Q: The target is a hemerythrin-like domain-containing protein from Rhodospirillales: MSAYEWTPDLSVGDAEIDHDHRELFRLFHLLEGGDPSEDLLGDIIGRLESYARTHFDREEALLRQYGYPDFDEHVKGHRLFIEWLDAVRNTYARSVETPFEIGATVNQFLGEWLVHHVQHEDLRYRDFIAAHKGGDE

The starting minibinder is: MSFFDKLLKFMLEGLKIINKLFDGDEDASEEELEEYIELYEELVEESDNPKLVEIGLKLFLVVAKPIKEKIEKKKQ

Co-folded model of the target and the binder:
């Protein structure tokens, strides 16, 4: 059961962030539907890392601009995820004996984390940002 | 600290152990393995979502077991 789709009710009111989320869900669906070869898995990890860094940079800038009260907690979660993703990428590059098992397990964790991140963490700041943008109409 | 923050720290500690195994630092990895197991047990007791904790442990074992076997063969 593939339940991970971007829908309009996941919008955070920012076109660039919504685009990042759509790309992340699209990459996740590629992992579900395919037989991950070593080359494809490496490409997907690289794309996910790139999107995560870009997405977090945009989110942090936006949250700082509006003075989001939980900024420090949100950034802490971002720092831990990036640190973990860097460690996974470095470990994958050193391990040549279990590439399929590593890829499958990382993909399973990323799928669960991505849904949580968008639905629970990003949507929390959506209401805050909408209140400040709504005032600017 | 949120459950997902604790889960990410647990998974990061596992990868640190794995990288030390790659570097041949068996003594440091043994001490950290004991701490890793205690953190795992705490997460299982506290978790409303044990599936994610199991995924984290699976990732550690999939990578760590072949490295440890290779180290043991090398020492014999």
């Amino acid at each position: 059961m593939s339940a991970y789709e971007w829908t309009p009710d996941l919008s955070v009111g920012d076109a660039e962030i919504d685009h990042d989320h759509r790309e992340l869900f699209r990459l996740f669906h590629l992992l579900e539907g395919g037989d991950p070869s070593e080359d494809l898995l490496g490409d997907i990890i690289g794309r996910l890392e790139s999107y995560a860094r870009t997405h977090f940079d945009r989110e942090e800038a936006l949250l700082r601009q509006y003075g989001y009260p939980d900024f420090d907690e949100h950034v802490k979660g971002h720092r831990l995820f990036i640190e973990w993703l860097d460690a996974v990428r470095n470990t994958y590059a050193r391990s040549v004996e279990t590439p399929f098992e590593i890829g499958a397990t990382v993909n399973q964790f990323l799928g669960e984390w991505l849904v949580h991140h968008v639905q629970h963490e990003d949507l929390r700041y959506r209401d805050f940002i909408a209140a400040h943008k709504g005032g600017d109409e | 600290m949120s459950f997902f923050d604790k889960l990410l720290k647990f998974m990061l500690e596992g990868l640190k152990i794995i990288n030390k195994l790659f570097d041949g630092d068996e003594d440091a990895s043994e001490e950290e393995l004991e701490e890793y197991i205690e953190l795992y047990e705490e997460l299982v007791e506290e978790s409303d979502n044990p599936k994610l904790v199991e995924i984290g442990l699976k990732l550690f074992l999939v990578v760590a077991k072949p490295i440890k076997e290779k180290i043991e063969k090398k020492k014999q």

A: Every structure and outcome here is a computed prediction, not a laboratory measurement.

Q: The binder's M11 rests on the target's W84 and F109, L12 on E83, and F22 on R94 and S95. Do M11I, L12M and F22D together enhance predicted binding?

A: No, they diminish it, and no reliable pose emerges. Reshaping nonpolar side chains and trading a ring for a charge may disturb packing, but no single substitution can be blamed.

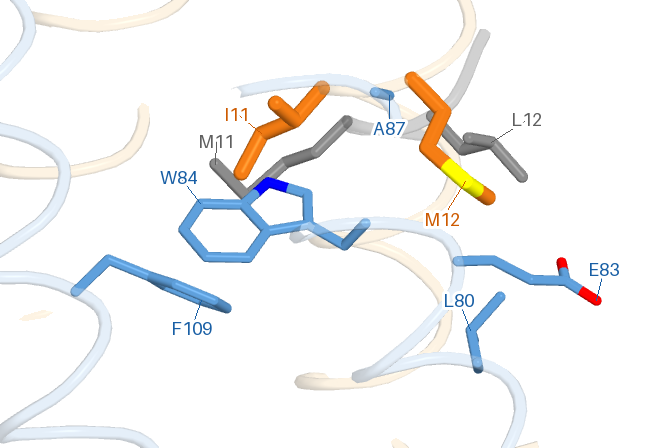
L12M and M11I near the target's E83, W84 and F109, with old side chains gray, new ones orange and target residues blue. The close-ups each come from a single predicted structure, whose polar contacts are dashed; the text goes by what most predictions agree on, which may be fewer bonds.

Q: The binder's P66 grazes the target's E97. Is the P66N variant expected to bind worse?

A: Yes, worse. Its placement on the target becomes uncertain, so no contacts explain why.

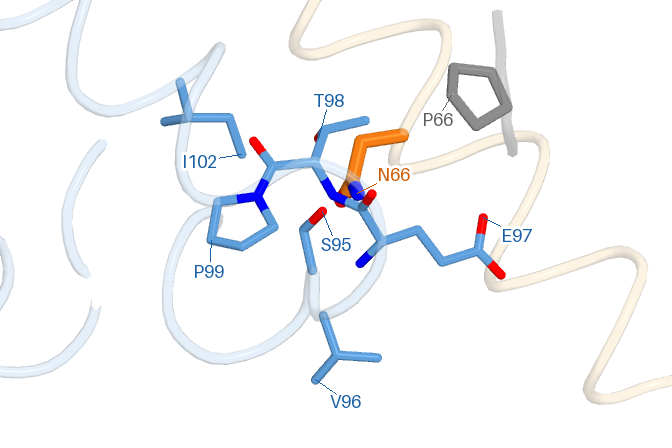
P66N, laid onto the earlier design's pose, beside the target's S95 to P99.

Q: Is the interaction likely to be reinforced by P66D, replacing that same proline?

A: Yes, likely reinforced, and this becomes the baseline. D66 sits against the target's S95 and E97 and hydrogen-bonds to the E97 backbone, while the binder's K73 gains a salt bridge with E97. A carboxylate accepts hydrogen bonds from backbone NH groups more strongly than a neutral amide, which may explain why aspartate suits this loop and asparagine doesn't.

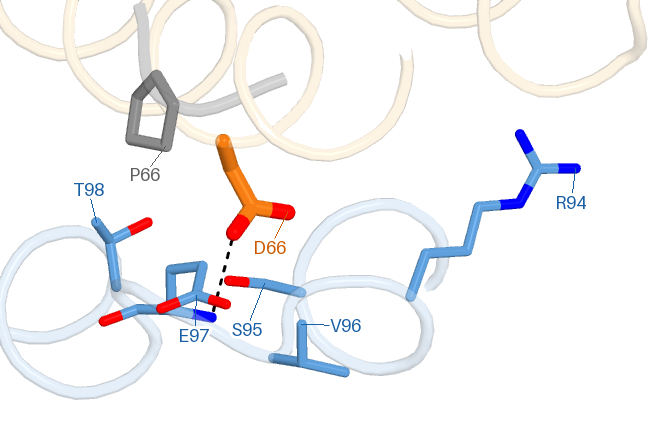
P66D beside the target's R94 to T98.

Q: L15, in the binder's first helix, lies against the target's A87, V88 and T91. Suppose L15N were present. Would the modelled binder be poorer?

A: Yes, far poorer, with no dependable pose. Burying a polar amide against this largely nonpolar patch probably costs hydration with little in return.

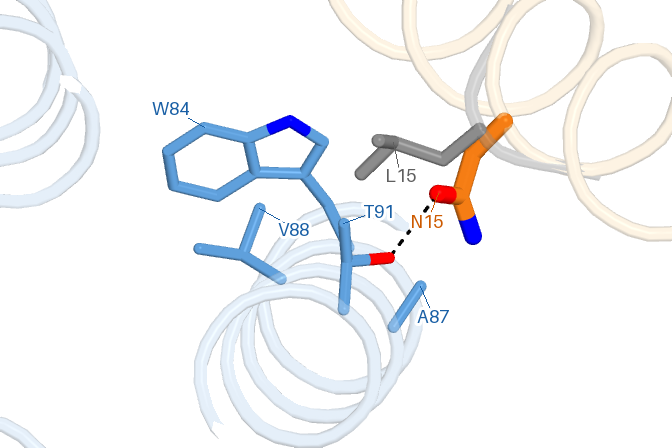
L15N with the target's W84, A87, V88 and T91.

Q: V62, in the binder's third helix, touches the target's E101 and I102. Does V62Y compromise predicted recognition?

A: Yes, recognition is compromised. Tyrosine keeps E101 but loses I102, and the binder's L59 loses the target's T105. The ring seems too bulky for the helices to sit closely.

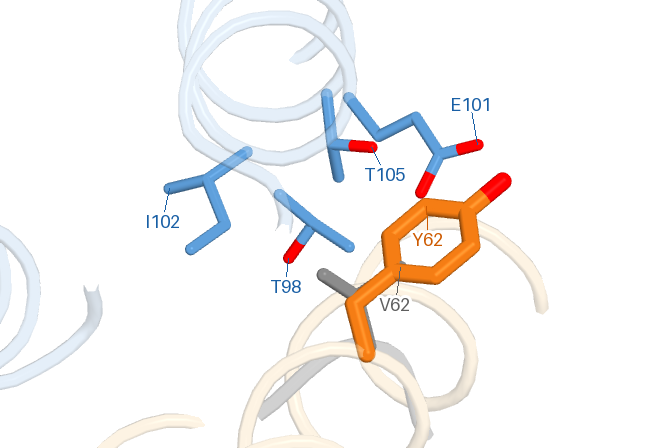
V62Y with the target's T98, E101, I102 and T105.

Q: S2, near the binder's N-terminus, has no lasting target contact. Is S2N a gain-of-affinity substitution?

A: No, it reduces predicted affinity. Asparagine just brushes the target's E73 and E121, and the binder's K70 picks up contact with S95. Neither explains the decline.

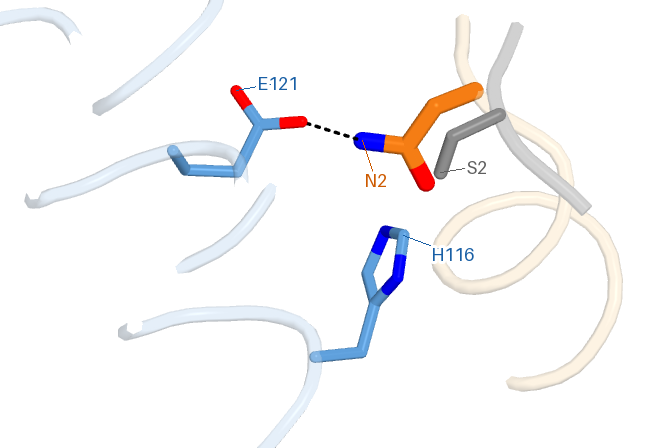
S2N near the target's H116 and E121.

Q: The binder's L8 nestles among the target's L80, F81, W84 and F109, while L52 touches E112 and K58 touches T105. Is binding enhanced by L8A, L52F and K58S?

A: No, predicted binding is greatly diminished, and the pose is unresolved. Alanine would leave a cavity in that hydrophobic cluster, a plausible cause, though the other substitutions may contribute.

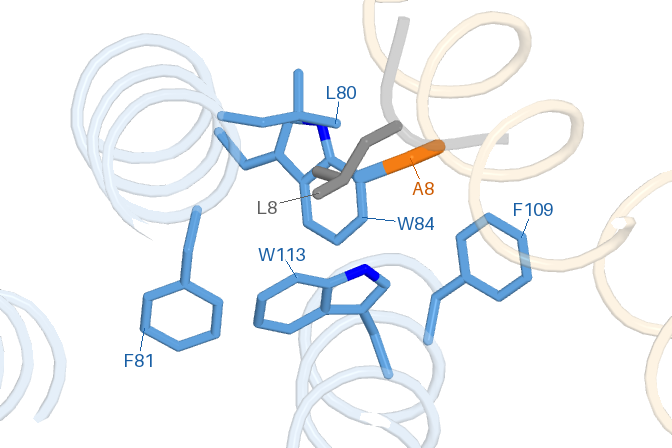
L8A among the target's L80, F81, W84, F109 and W113.

Q: The binder's K70 hydrogen-bonds to the backbone of the target's R94. Is K70Q going to bind worse?

A: No, about equally in the prediction, so it isn't kept. Glutamine preserves the bond and adds contact with the target's V96, while the binder's L15 loses T91. The bond apparently needs no positive charge.

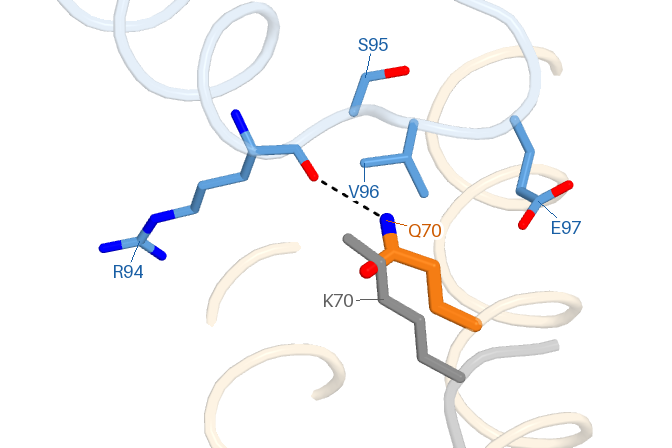
K70Q beside the target's R94 to E97.

Q: The binder's loop residues S2 and N49 have no steady partners, while V62 meets the target's E101 and I102. Are S2I, N49D and V62A likely to reinforce the interaction?

A: No, they likely undermine it severely, leaving no trustworthy pose. Alanine may be too small to reach I102, but its effect can't be separated from the loop changes.

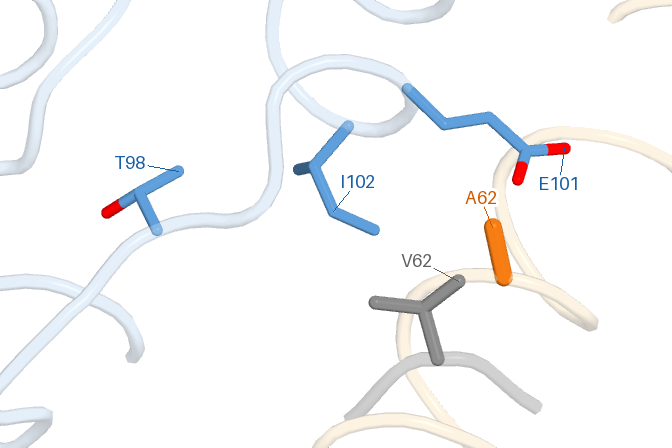
V62A with the target's T98, E101 and I102.

Q: The binder's F22 leans on the target's R94. Suppose F22Y were present. Would that make a poorer binder?

A: No, a better one by prediction, and it becomes the baseline. Y22 still leans on R94, and the binder's L15 loses contact with T91. Tyrosine's electron-rich ring and hydroxyl may suit an exposed arginine, though no new contact accounts for the gain.

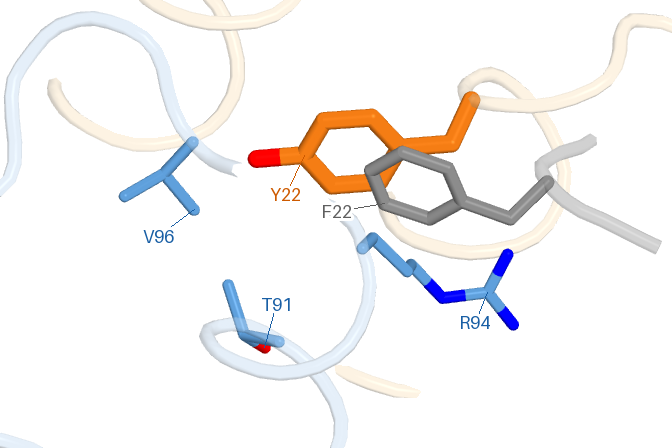
F22Y with the target's T91, R94 and V96.

Q: The binder's L59 contacts the target's W84 and T105. Does L59I compromise recognition?

A: Yes, modelled recognition suffers. Isoleucine keeps T105 but trades W84 for V106. Elsewhere, the binder's F4 gains F109 and K70 loses its bond to the R94 backbone. Branching nearer the main chain probably alters how this helix sits.

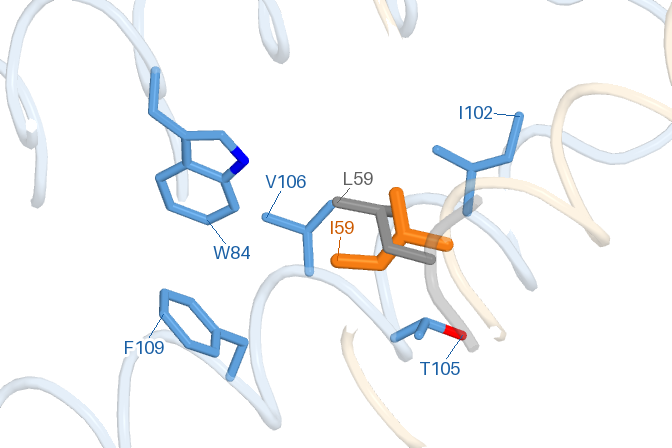
L59I with the target's W84, I102, T105, V106 and F109.

Q: The binder's S2 now skims the target's E73 and E121, E69 touches E97, and K70 bonds to the R94 backbone. Do S2K, E69M and K70Q bring a gain in affinity?

A: Yes, predicted affinity improves, and all three enter the baseline. K2 contacts E73 and forms a salt bridge with E121, though near the target's positive R124. M69 touches E97 without a like charge, and Q70 keeps its bond and adds V96. The binder's V62 and K65 gain T98, while K51 loses a salt bridge with E112. Better charge matching may help, but the credit can't be assigned, and K70Q alone made little difference earlier.

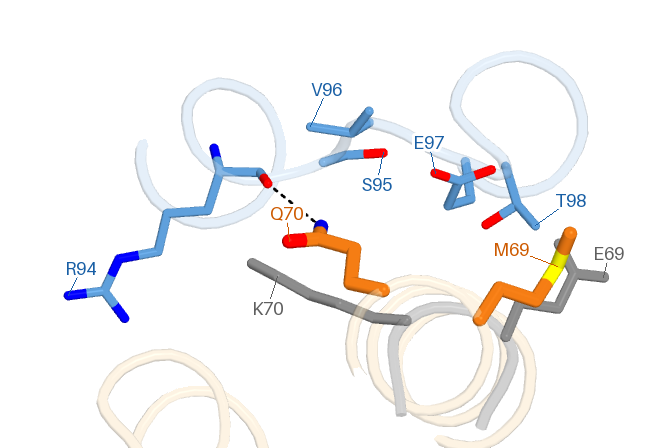
K70Q and E69M beside the target's R94 to T98.

Q: D48, in a binder loop, makes no persistent target contact. Is binding enhanced by D48E?

A: No, predicted binding is essentially unaltered, and the baseline stays. Glutamate keeps the charge and likewise finds no partner.

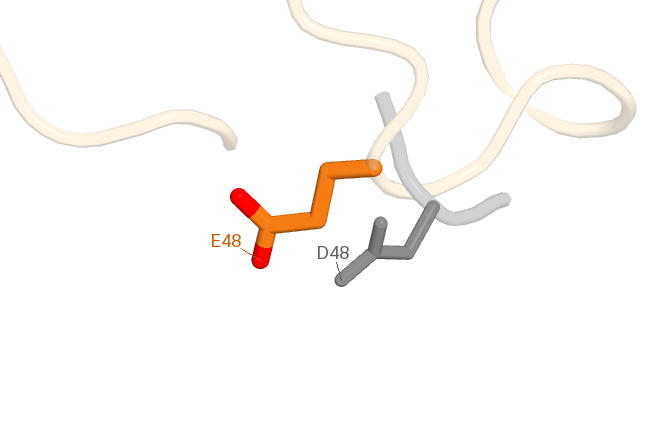
D48E, with no target residue close enough to draw.

Q: The binder's F4 lies against the target's F109, E112, W113 and H116. Is F4E expected to bind worse?

A: No, about equally, and it isn't adopted. Glutamate keeps H116 and hydrogen-bonds to the target's H117, though it nears the like-charged E121. The binder's F3 and N49 also engage H116, while V62 loses its bond to T98. New polar contacts may offset the lost aromatic packing.

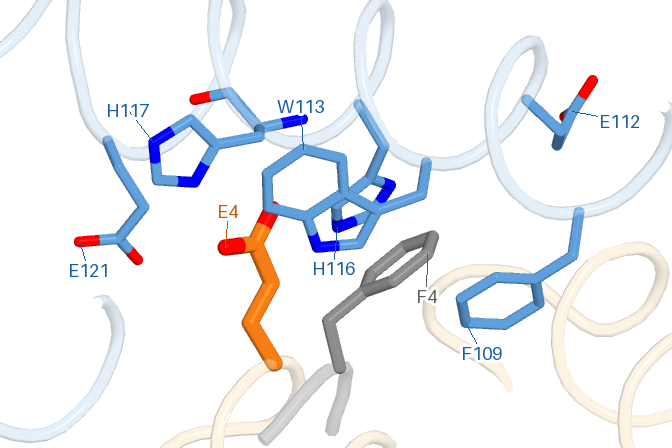
F4E with the target's F109, W113, H116, H117 and E121.

Q: The binder's L52 touches the target's E112, I55 touches Q108 and F109, and K65 meets T98 and forms a salt bridge with E101. Are L52Y, I55V and K65H likely to reinforce the interaction?

A: No, they likely undermine it. Y52 hydrogen-bonds to E112, the binder's K51 regains its salt bridge there, and V55 keeps both neighbors. But H65 loses the E101 bridge and hardly reaches T98, and the binder's V62 loses its T98 bond and E101 contact. Those losses may outweigh the gains, though no substitution is isolated.

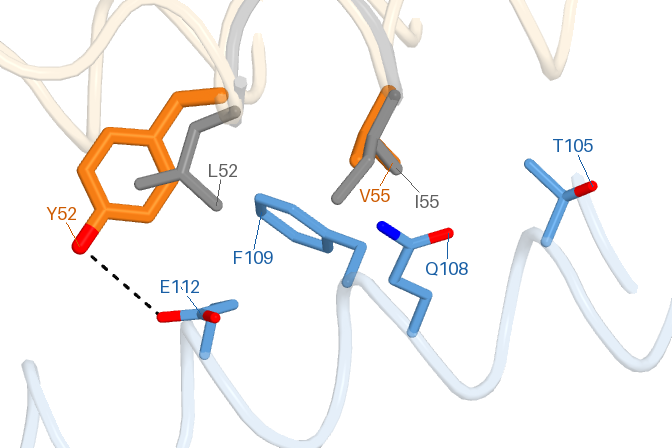
I55V and L52Y with the target's T105, Q108, F109 and E112.

Q: The binder's K2 touches the target's E73 and pairs with E121, close to R124. Suppose K2Y were present. Would the binder be poorer?

A: No, it is predicted to be about as good, and lysine stays. Tyrosine touches only E73, and the binder's D5 now lies near E121. The salt bridge seems dispensable, perhaps because repulsion from R124 offsets it.

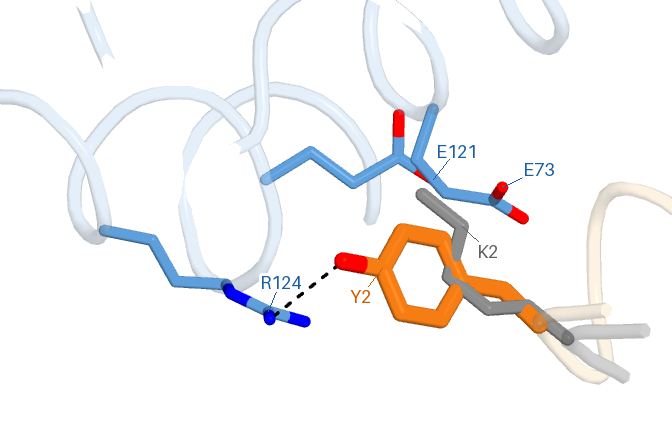
K2Y with the target's E73, E121 and R124.

Q: Which design is best overall?

A: The one carrying S2K, F22Y, P66D, E69M and K70Q, predicted to bind far better than the start, with a confidently modelled interface: MKFFDKLLKFMLEGLKIINKLYDGDEDASEEELEEYIELYEELVEESDNPKLVEIGLKLFLVVAKDIKMQIEKKKQ

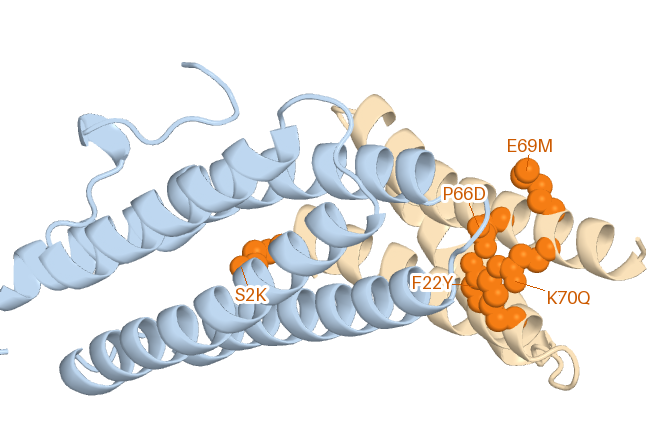
The final complex, target pale blue and binder pale orange, with side chains changed from the start as orange spheres.

Q: What does this target want from a binder?

A: The predictions favor a well-fitted nonpolar core: binder L8 and M11 against the target's W84 and F109, L15 on A87 and V88, L59 on W84 and T105, and a compact V62 beside I102. Support for L8 and M11 comes only from contacts and combined substitutions.

Around that core, they favor tyrosine at binder position 22 against the target's R94, aspartate at 66 bonding to the V96 to T98 backbone, a hydrogen-bond donor at 70, and probably lysines at 65 and 73 for E101 and E97. Binder positions 2, 4 and 48 tolerate some variation. The changes to avoid are asparagine at 2, 15 or 66, isoleucine at 59, a bulky ring at 62 and, less certainly, shrinking core side chains to alanine.